Interviewer: The target is a glutaredoxin from Propionibacteriaceae: MDMTHHPPTTAETNVSGLPGVTLLVTTGCQYCEDARSELSARSSRAELDLDIVSVGSAYGKALQAAHRPAMFPLVLIDGKRFSVGRLPRRKLDRALSKRAVR

The starting binder is a nanobody: DVQLVESGGGLVQPGGSLRLSCAASGFTLSRATMSWFRQAPGKEREFIGAIRHGSGYTYYAVSEKGRFTISRDNSKNTLYLQMNSLRPEDTAVYYCAARVWDDDTDNLRGTEYWGQGTLVTVSS

Where does it sit?

Designer: Nothing here is measured in a lab; the structures and the effect of every mutation are computed predictions. Numbering runs sequentially along each chain, with no antibody scheme. The nanobody's CDR2 and CDR3 loops meet a target strand carrying the acidic D49 and D51. Nearby, its framework residues F37, F47 and W114 cover a target helix bearing A58, Y59 and A62. Both chains have a Y59.

Interviewer: Good or bad for binding: H53R, in CDR2?

Designer: Good, by a large predicted margin, and it becomes the current lead. The histidine only grazes target D49 and L50, whereas arginine forms a salt bridge with D49. Its length and positive charge probably suit this acidic strand. Binder Y57 and T58 also gain contacts near the target's N-terminus.

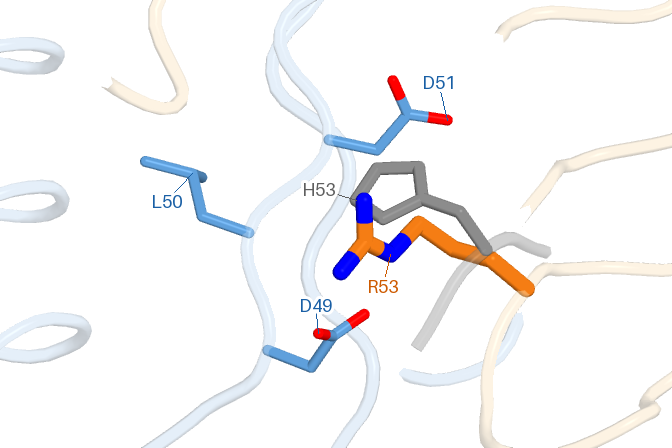
H53R beside target D49, L50 and D51, with the old side chain gray, the new one orange and target residues blue. The close-ups each come from a single predicted structure, whose polar contacts are dashed; the text follows the consensus of the predictions, so the two can differ.

Interviewer: Is complex formation favoured or disfavoured by R52K, next door?

Designer: Strongly disfavoured in the prediction, so R52 stays. Arginine rests against target G20, hydrogen-bonds to the backbone of V21 and D49, and pairs with D49's charge. With lysine, the model finds no reliable placement for the binder. Positive charge alone seems insufficient; arginine's broad, flat tip may matter.

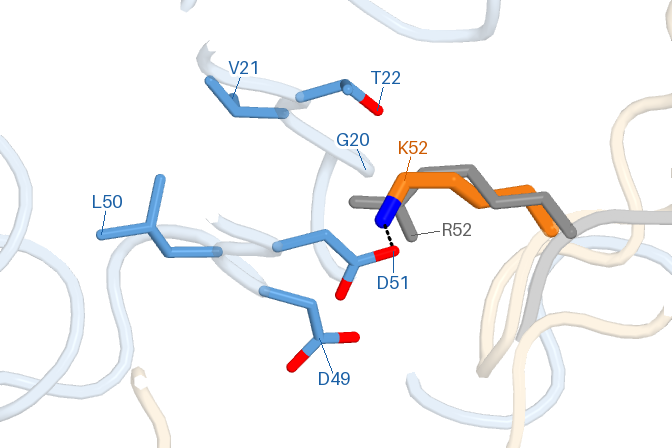
R52K with target G20, V21, T22 and D49 to D51.

Interviewer: What verdict would you give Y59I in the binder's CDR2?

Designer: Unfavourable; predicted binding goes down, and the tyrosine stays. Its ring lies against target M3, H5 and G79, and it hydrogen-bonds to G79's backbone. Isoleucine merely brushes target Y59 and L63. Shorter and without a hydroxyl, it presumably cannot span the same gap.

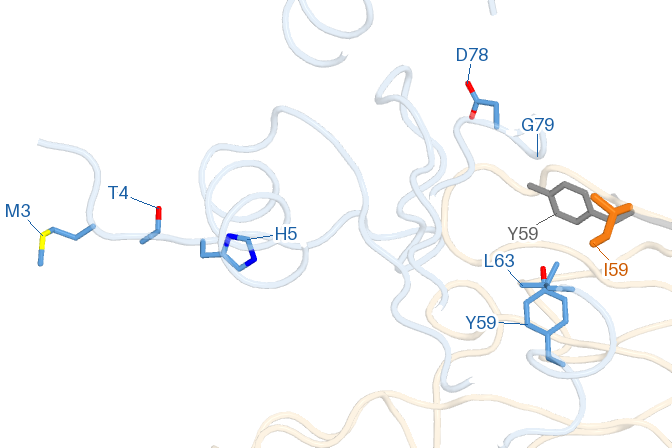
Binder Y59I with target M3, H5, Y59, L63 and G79.

Interviewer: Should E112L, in CDR3, be considered a downgrade from the current lead?

Designer: Yes, a large predicted downgrade, and it is dropped. The glutamate only skims target S57, A58 and Y59, yet leucine leaves no dependable model of the complex. Such light contacts don't explain the loss, though an acidic side chain may suit the start of that helix, where backbone NH groups are exposed.

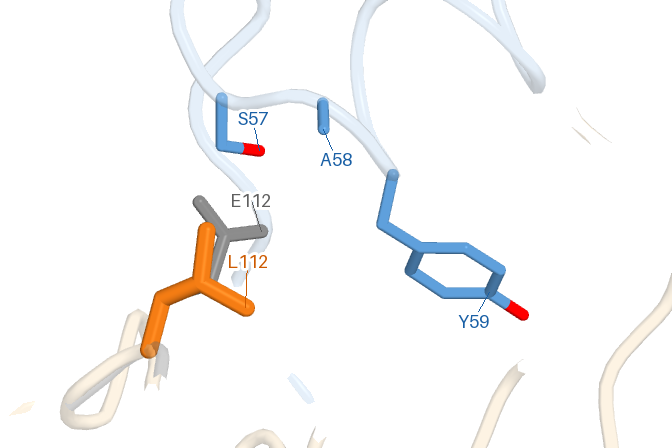
E112L with target S57, A58 and Y59.

Interviewer: Is N107Y, also in CDR3, good or bad for binding?

Designer: Good, the prediction says, and it joins H53R in the current lead. Asparagine hardly reaches target I52. Tyrosine fits against V25, R36 and I52 and hydrogen-bonds to E33 and R36. The ring probably fills space between the target's strands and a helix while offering a hydroxyl to polar neighbours. Binder T33 also gains a hydrogen bond to target D51, and binder R52 one to target T22.

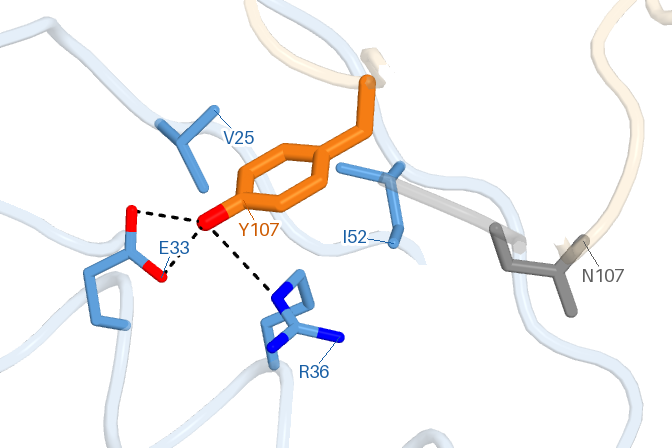
N107Y with target V25, E33, R36 and I52.

Interviewer: Does T33R, in CDR1, favour or disfavour the complex?

Designer: It is predicted to disfavour it, so T33 stays. Threonine hydrogen-bonds to target D51 and touches target Y59. Arginine makes a salt bridge with D51 and reaches I52 and V53, but the binder shifts and its R53 loses the bridge to target D49. The bigger side chain seems to gain its contacts at the expense of existing ones.

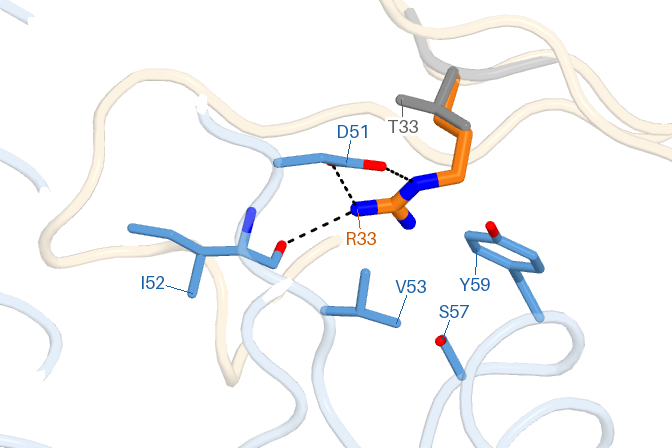
T33R with target D51, I52, V53 and Y59.

Interviewer: What is your verdict on R52H together with W101I in CDR3?

Designer: Neutral; predicted binding is about flat, and neither is kept. Histidine loses the salt bridge but retains the hydrogen bond to target V21's backbone and sits against G20, D49 and D51. Isoleucine gives up the tryptophan's contact with target I52. Histidine may preserve enough of arginine's role, although this round cannot separate the two mutations.

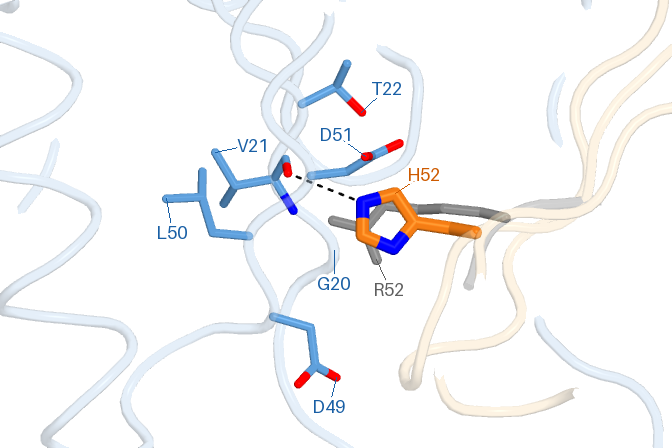
R52H with target G20, V21, D49 and D51.

Interviewer: Would Y57F, in CDR2, be a downgrade?

Designer: No, essentially a lateral move in the prediction, and the current lead keeps Y57. Either ring lies along target H6, P7, P8 and D78. That suggests the aromatic surface does the work against these loops, with little help from the hydroxyl.

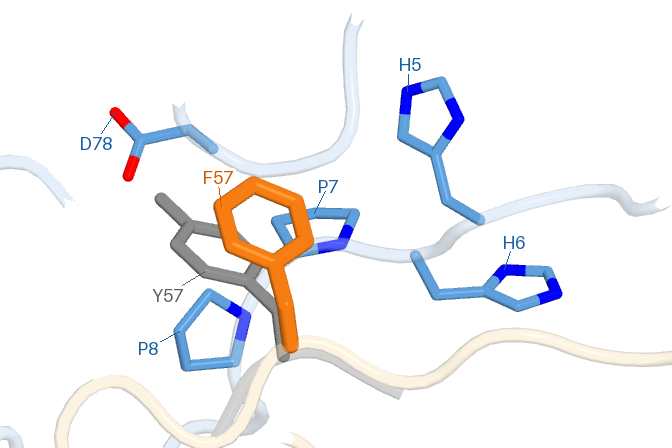
Y57F with target H6, P7, P8 and D78.

Interviewer: Good or bad for binding: R52A?

Designer: Bad, with a large predicted loss, so it is set aside. Alanine keeps none of arginine's contacts with target G20, V21, T22 and D49. The binder shifts, and its T33 loses the hydrogen bond to target D51. A methyl group is probably too small to hold CDR2 in place across these strands.

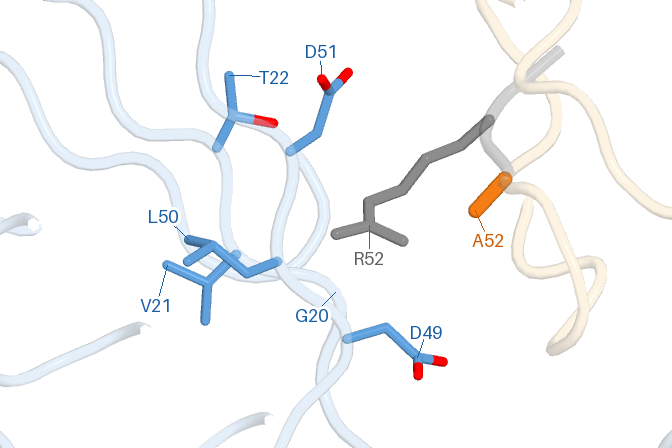
R52A with target G20, V21, T22 and D49.

Interviewer: Is complex formation favoured or disfavoured by W101P?

Designer: Neither; modelled formation is essentially unaffected, and W101 stays. Tryptophan leans on target I52, while proline makes no lasting contact with the target. Since such a drastic swap is tolerated, that contact probably contributes little.

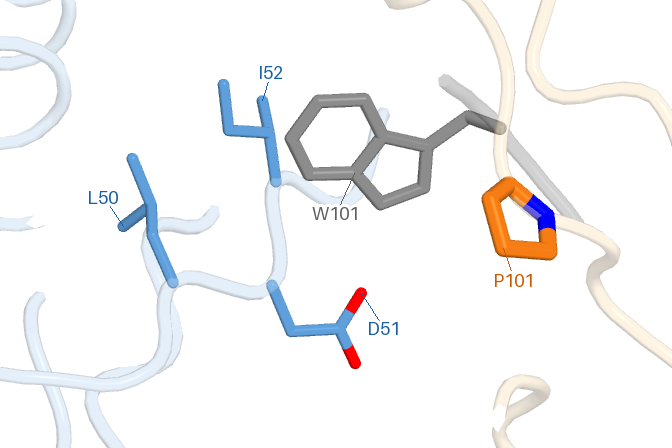
W101P with target L50, D51 and I52.

Interviewer: What verdict would you give R99S with L108Y, both in CDR3?

Designer: Neutral; computed binding is about level, and the pair is not carried forward. Serine loses arginine's salt bridge to target D51, its hydrogen bond to I52's backbone and its packing against target V53 and Y59. Tyrosine keeps leucine's backbone hydrogen bond to target S54, adds packing against V25, T26 and T27, and hydrogen-bonds to E33. A gain may offset a loss, or both may be minor.

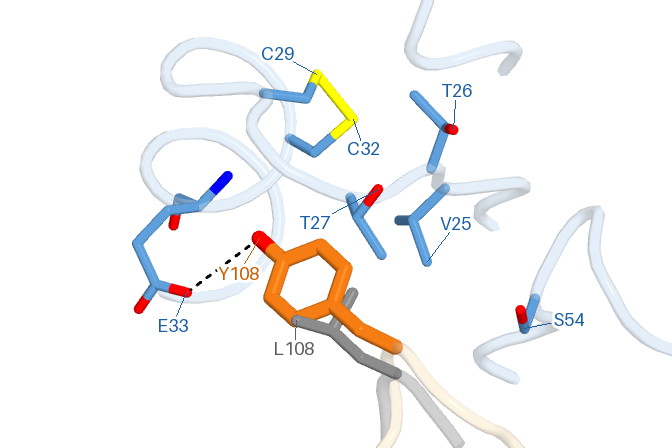
L108Y with target V25, T26, T27, E33 and S54.

Interviewer: Should we count G54L, in CDR2, as a downgrade?

Designer: Yes, a severe one by prediction, so glycine stays. It only just meets target N14 and V15. Leucine presses against target D49, the binder moves, and its R52 loses the salt bridge to that residue. A branched, nonpolar side chain may crowd an acid that is better served by polar partners.

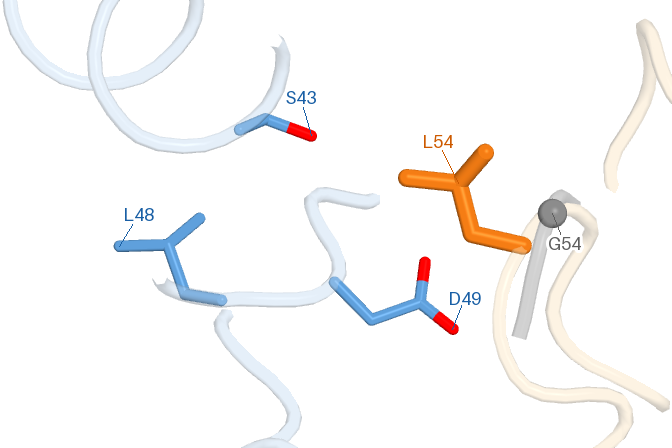
G54L with target S43, L48 and D49.

Interviewer: Are W101Y and E112Y together good or bad for binding?

Designer: Very bad in the prediction, and both are dropped. In the current lead, W101 touches target I52, while E112 sits against target S57 and A58 and hydrogen-bonds to the backbone of A58 and Y59. The variant cannot be placed with confidence. Earlier rounds make E112Y the likelier cause, but this pair does not isolate it.

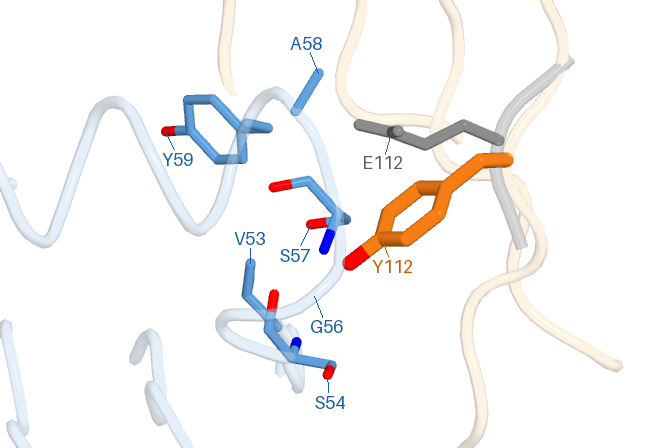
E112Y with target S54, G56, S57, A58 and Y59.

Interviewer: Is the complex favoured or disfavoured by E112S alone?

Designer: Heavily disfavoured, as modelled, and E112 stays. The hydrogen bonds to the backbone of target A58 and Y59 disappear, and the binder adopts a different pose, with serine against target V15. Being polar is apparently not enough. Glutamate's reach and negative charge probably let it cap the start of the helix.

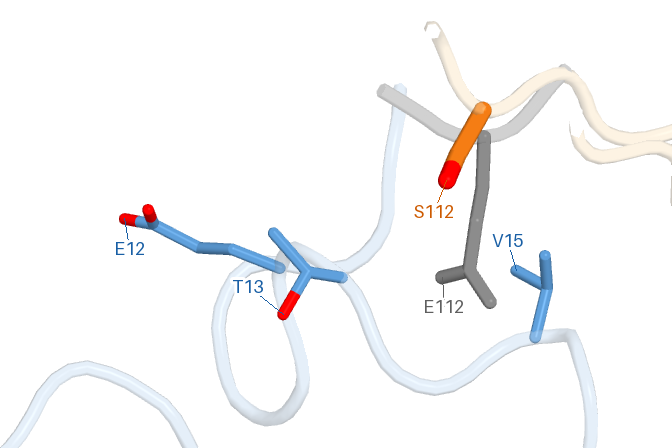
E112S with target E12, T13 and V15.

Interviewer: How would you judge S35L in CDR1 combined with R99H?

Designer: Favourable; predicted binding goes up, and both enter the current lead. Serine scarcely touches target Y59, whereas leucine packs against it. Histidine trades arginine's salt bridge with target D51 for a hydrogen bond and keeps the contacts with target I52, V53 and Y59. Binder F47 and A50 lose contact with that tyrosine. The new pair may fit around its ring better, but neither mutation can take the credit alone.

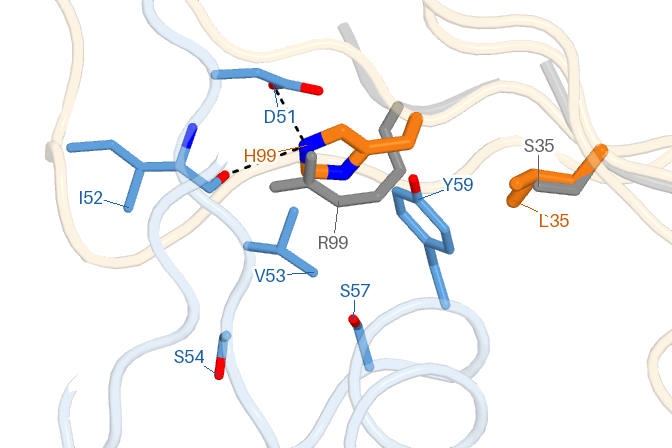
R99H and S35L with target D51, I52, V53 and Y59.

Interviewer: Is R53F a downgrade from this current lead?

Designer: Yes, a predicted downgrade, so R53 remains. Arginine bridges to target D49 and rests on D51; phenylalanine finds no stable contact. The pose shifts, and binder R52 loses its hold on target G20, V21 and T22. As with the starting histidine, a ring seems a poor substitute for a long, charged side chain here.

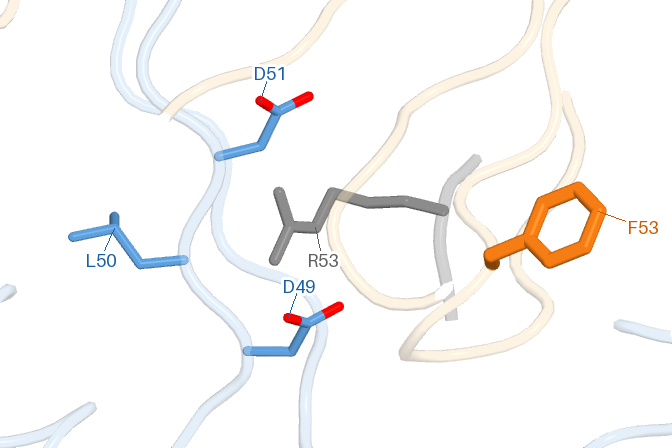
R53F with target D49, L50 and D51.

Interviewer: Good or bad for binding: G54K?

Designer: Neither, according to the prediction, and it is not kept. Where glycine grazes target N14, lysine lies against V15, S16 and D49, with a backbone hydrogen bond to V15 and a salt bridge to D49. Its flexibility and charge may explain why it is tolerated when leucine is not. The contacts don't explain the absence of a gain.

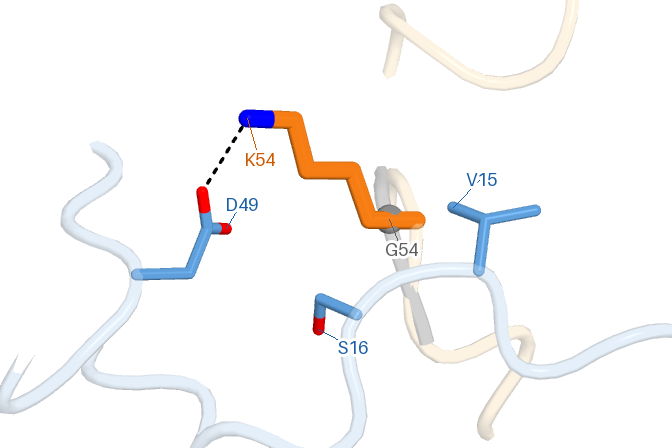
G54K with target V15, S16 and D49.

Interviewer: Does R52W favour or disfavour complex formation?

Designer: It disfavours it in the model, and arginine stays. Tryptophan covers target G20, D49 and D51 but makes none of arginine's hydrogen bonds or its salt bridge. Packing seems to replace only part of arginine's role; the tolerated histidine variant also keeps a bond to target V21.

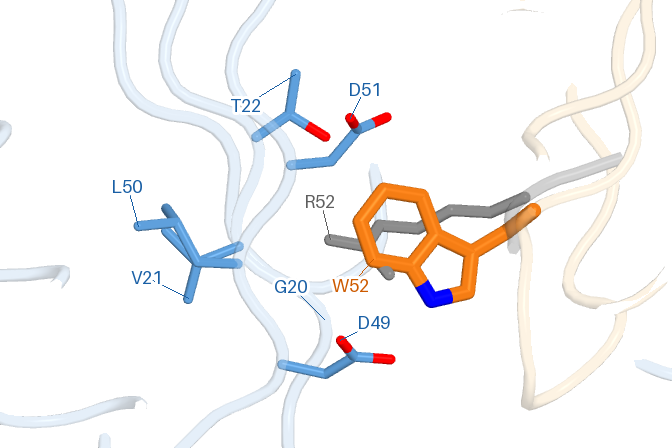
R52W with target G20, V21, T22, D49 and D51.

Interviewer: Which design ranks best overall?

Designer: The one carrying S35L, H53R, R99H and N107Y. It is predicted to bind far better than the start, with a confidently modelled interface: DVQLVESGGGLVQPGGSLRLSCAASGFTLSRATMLWFRQAPGKEREFIGAIRRGSGYTYYAVSEKGRFTISRDNSKNTLYLQMNSLRPEDTAVYYCAAHVWDDDTDYLRGTEYWGQGTLVTVSS

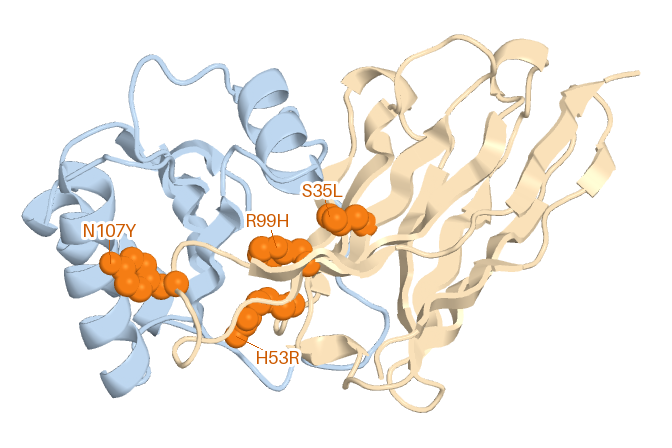
The whole final complex, with the target pale blue, the binder pale orange and side chains that differ from the start as orange spheres.

Interviewer: So what does this target want from a binder?

Designer: The predictions favour arginines at binder positions 52 and 53, facing the acidic strand around target D49 and D51. Histidine may be tolerable at 52, but lysine is no substitute. They also favour glutamate at 112, bonding to the backbone where the target's A58 helix begins.

Around those anchors, they favour tyrosine at binder 107 against target E33, R36 and I52, tyrosine at binder 59, and either tyrosine or phenylalanine at 57. Leucine at 35 and histidine at 99 do well as a pair around target Y59. Binder position 101 appears forgiving.

The predictions argue against replacing E112, putting alanine or tryptophan at 52, phenylalanine at 53 or isoleucine at 59. They also disfavour arginine at 33 and leucine at 54, where new local contacts come with a shifted pose and a lost salt bridge to target D49.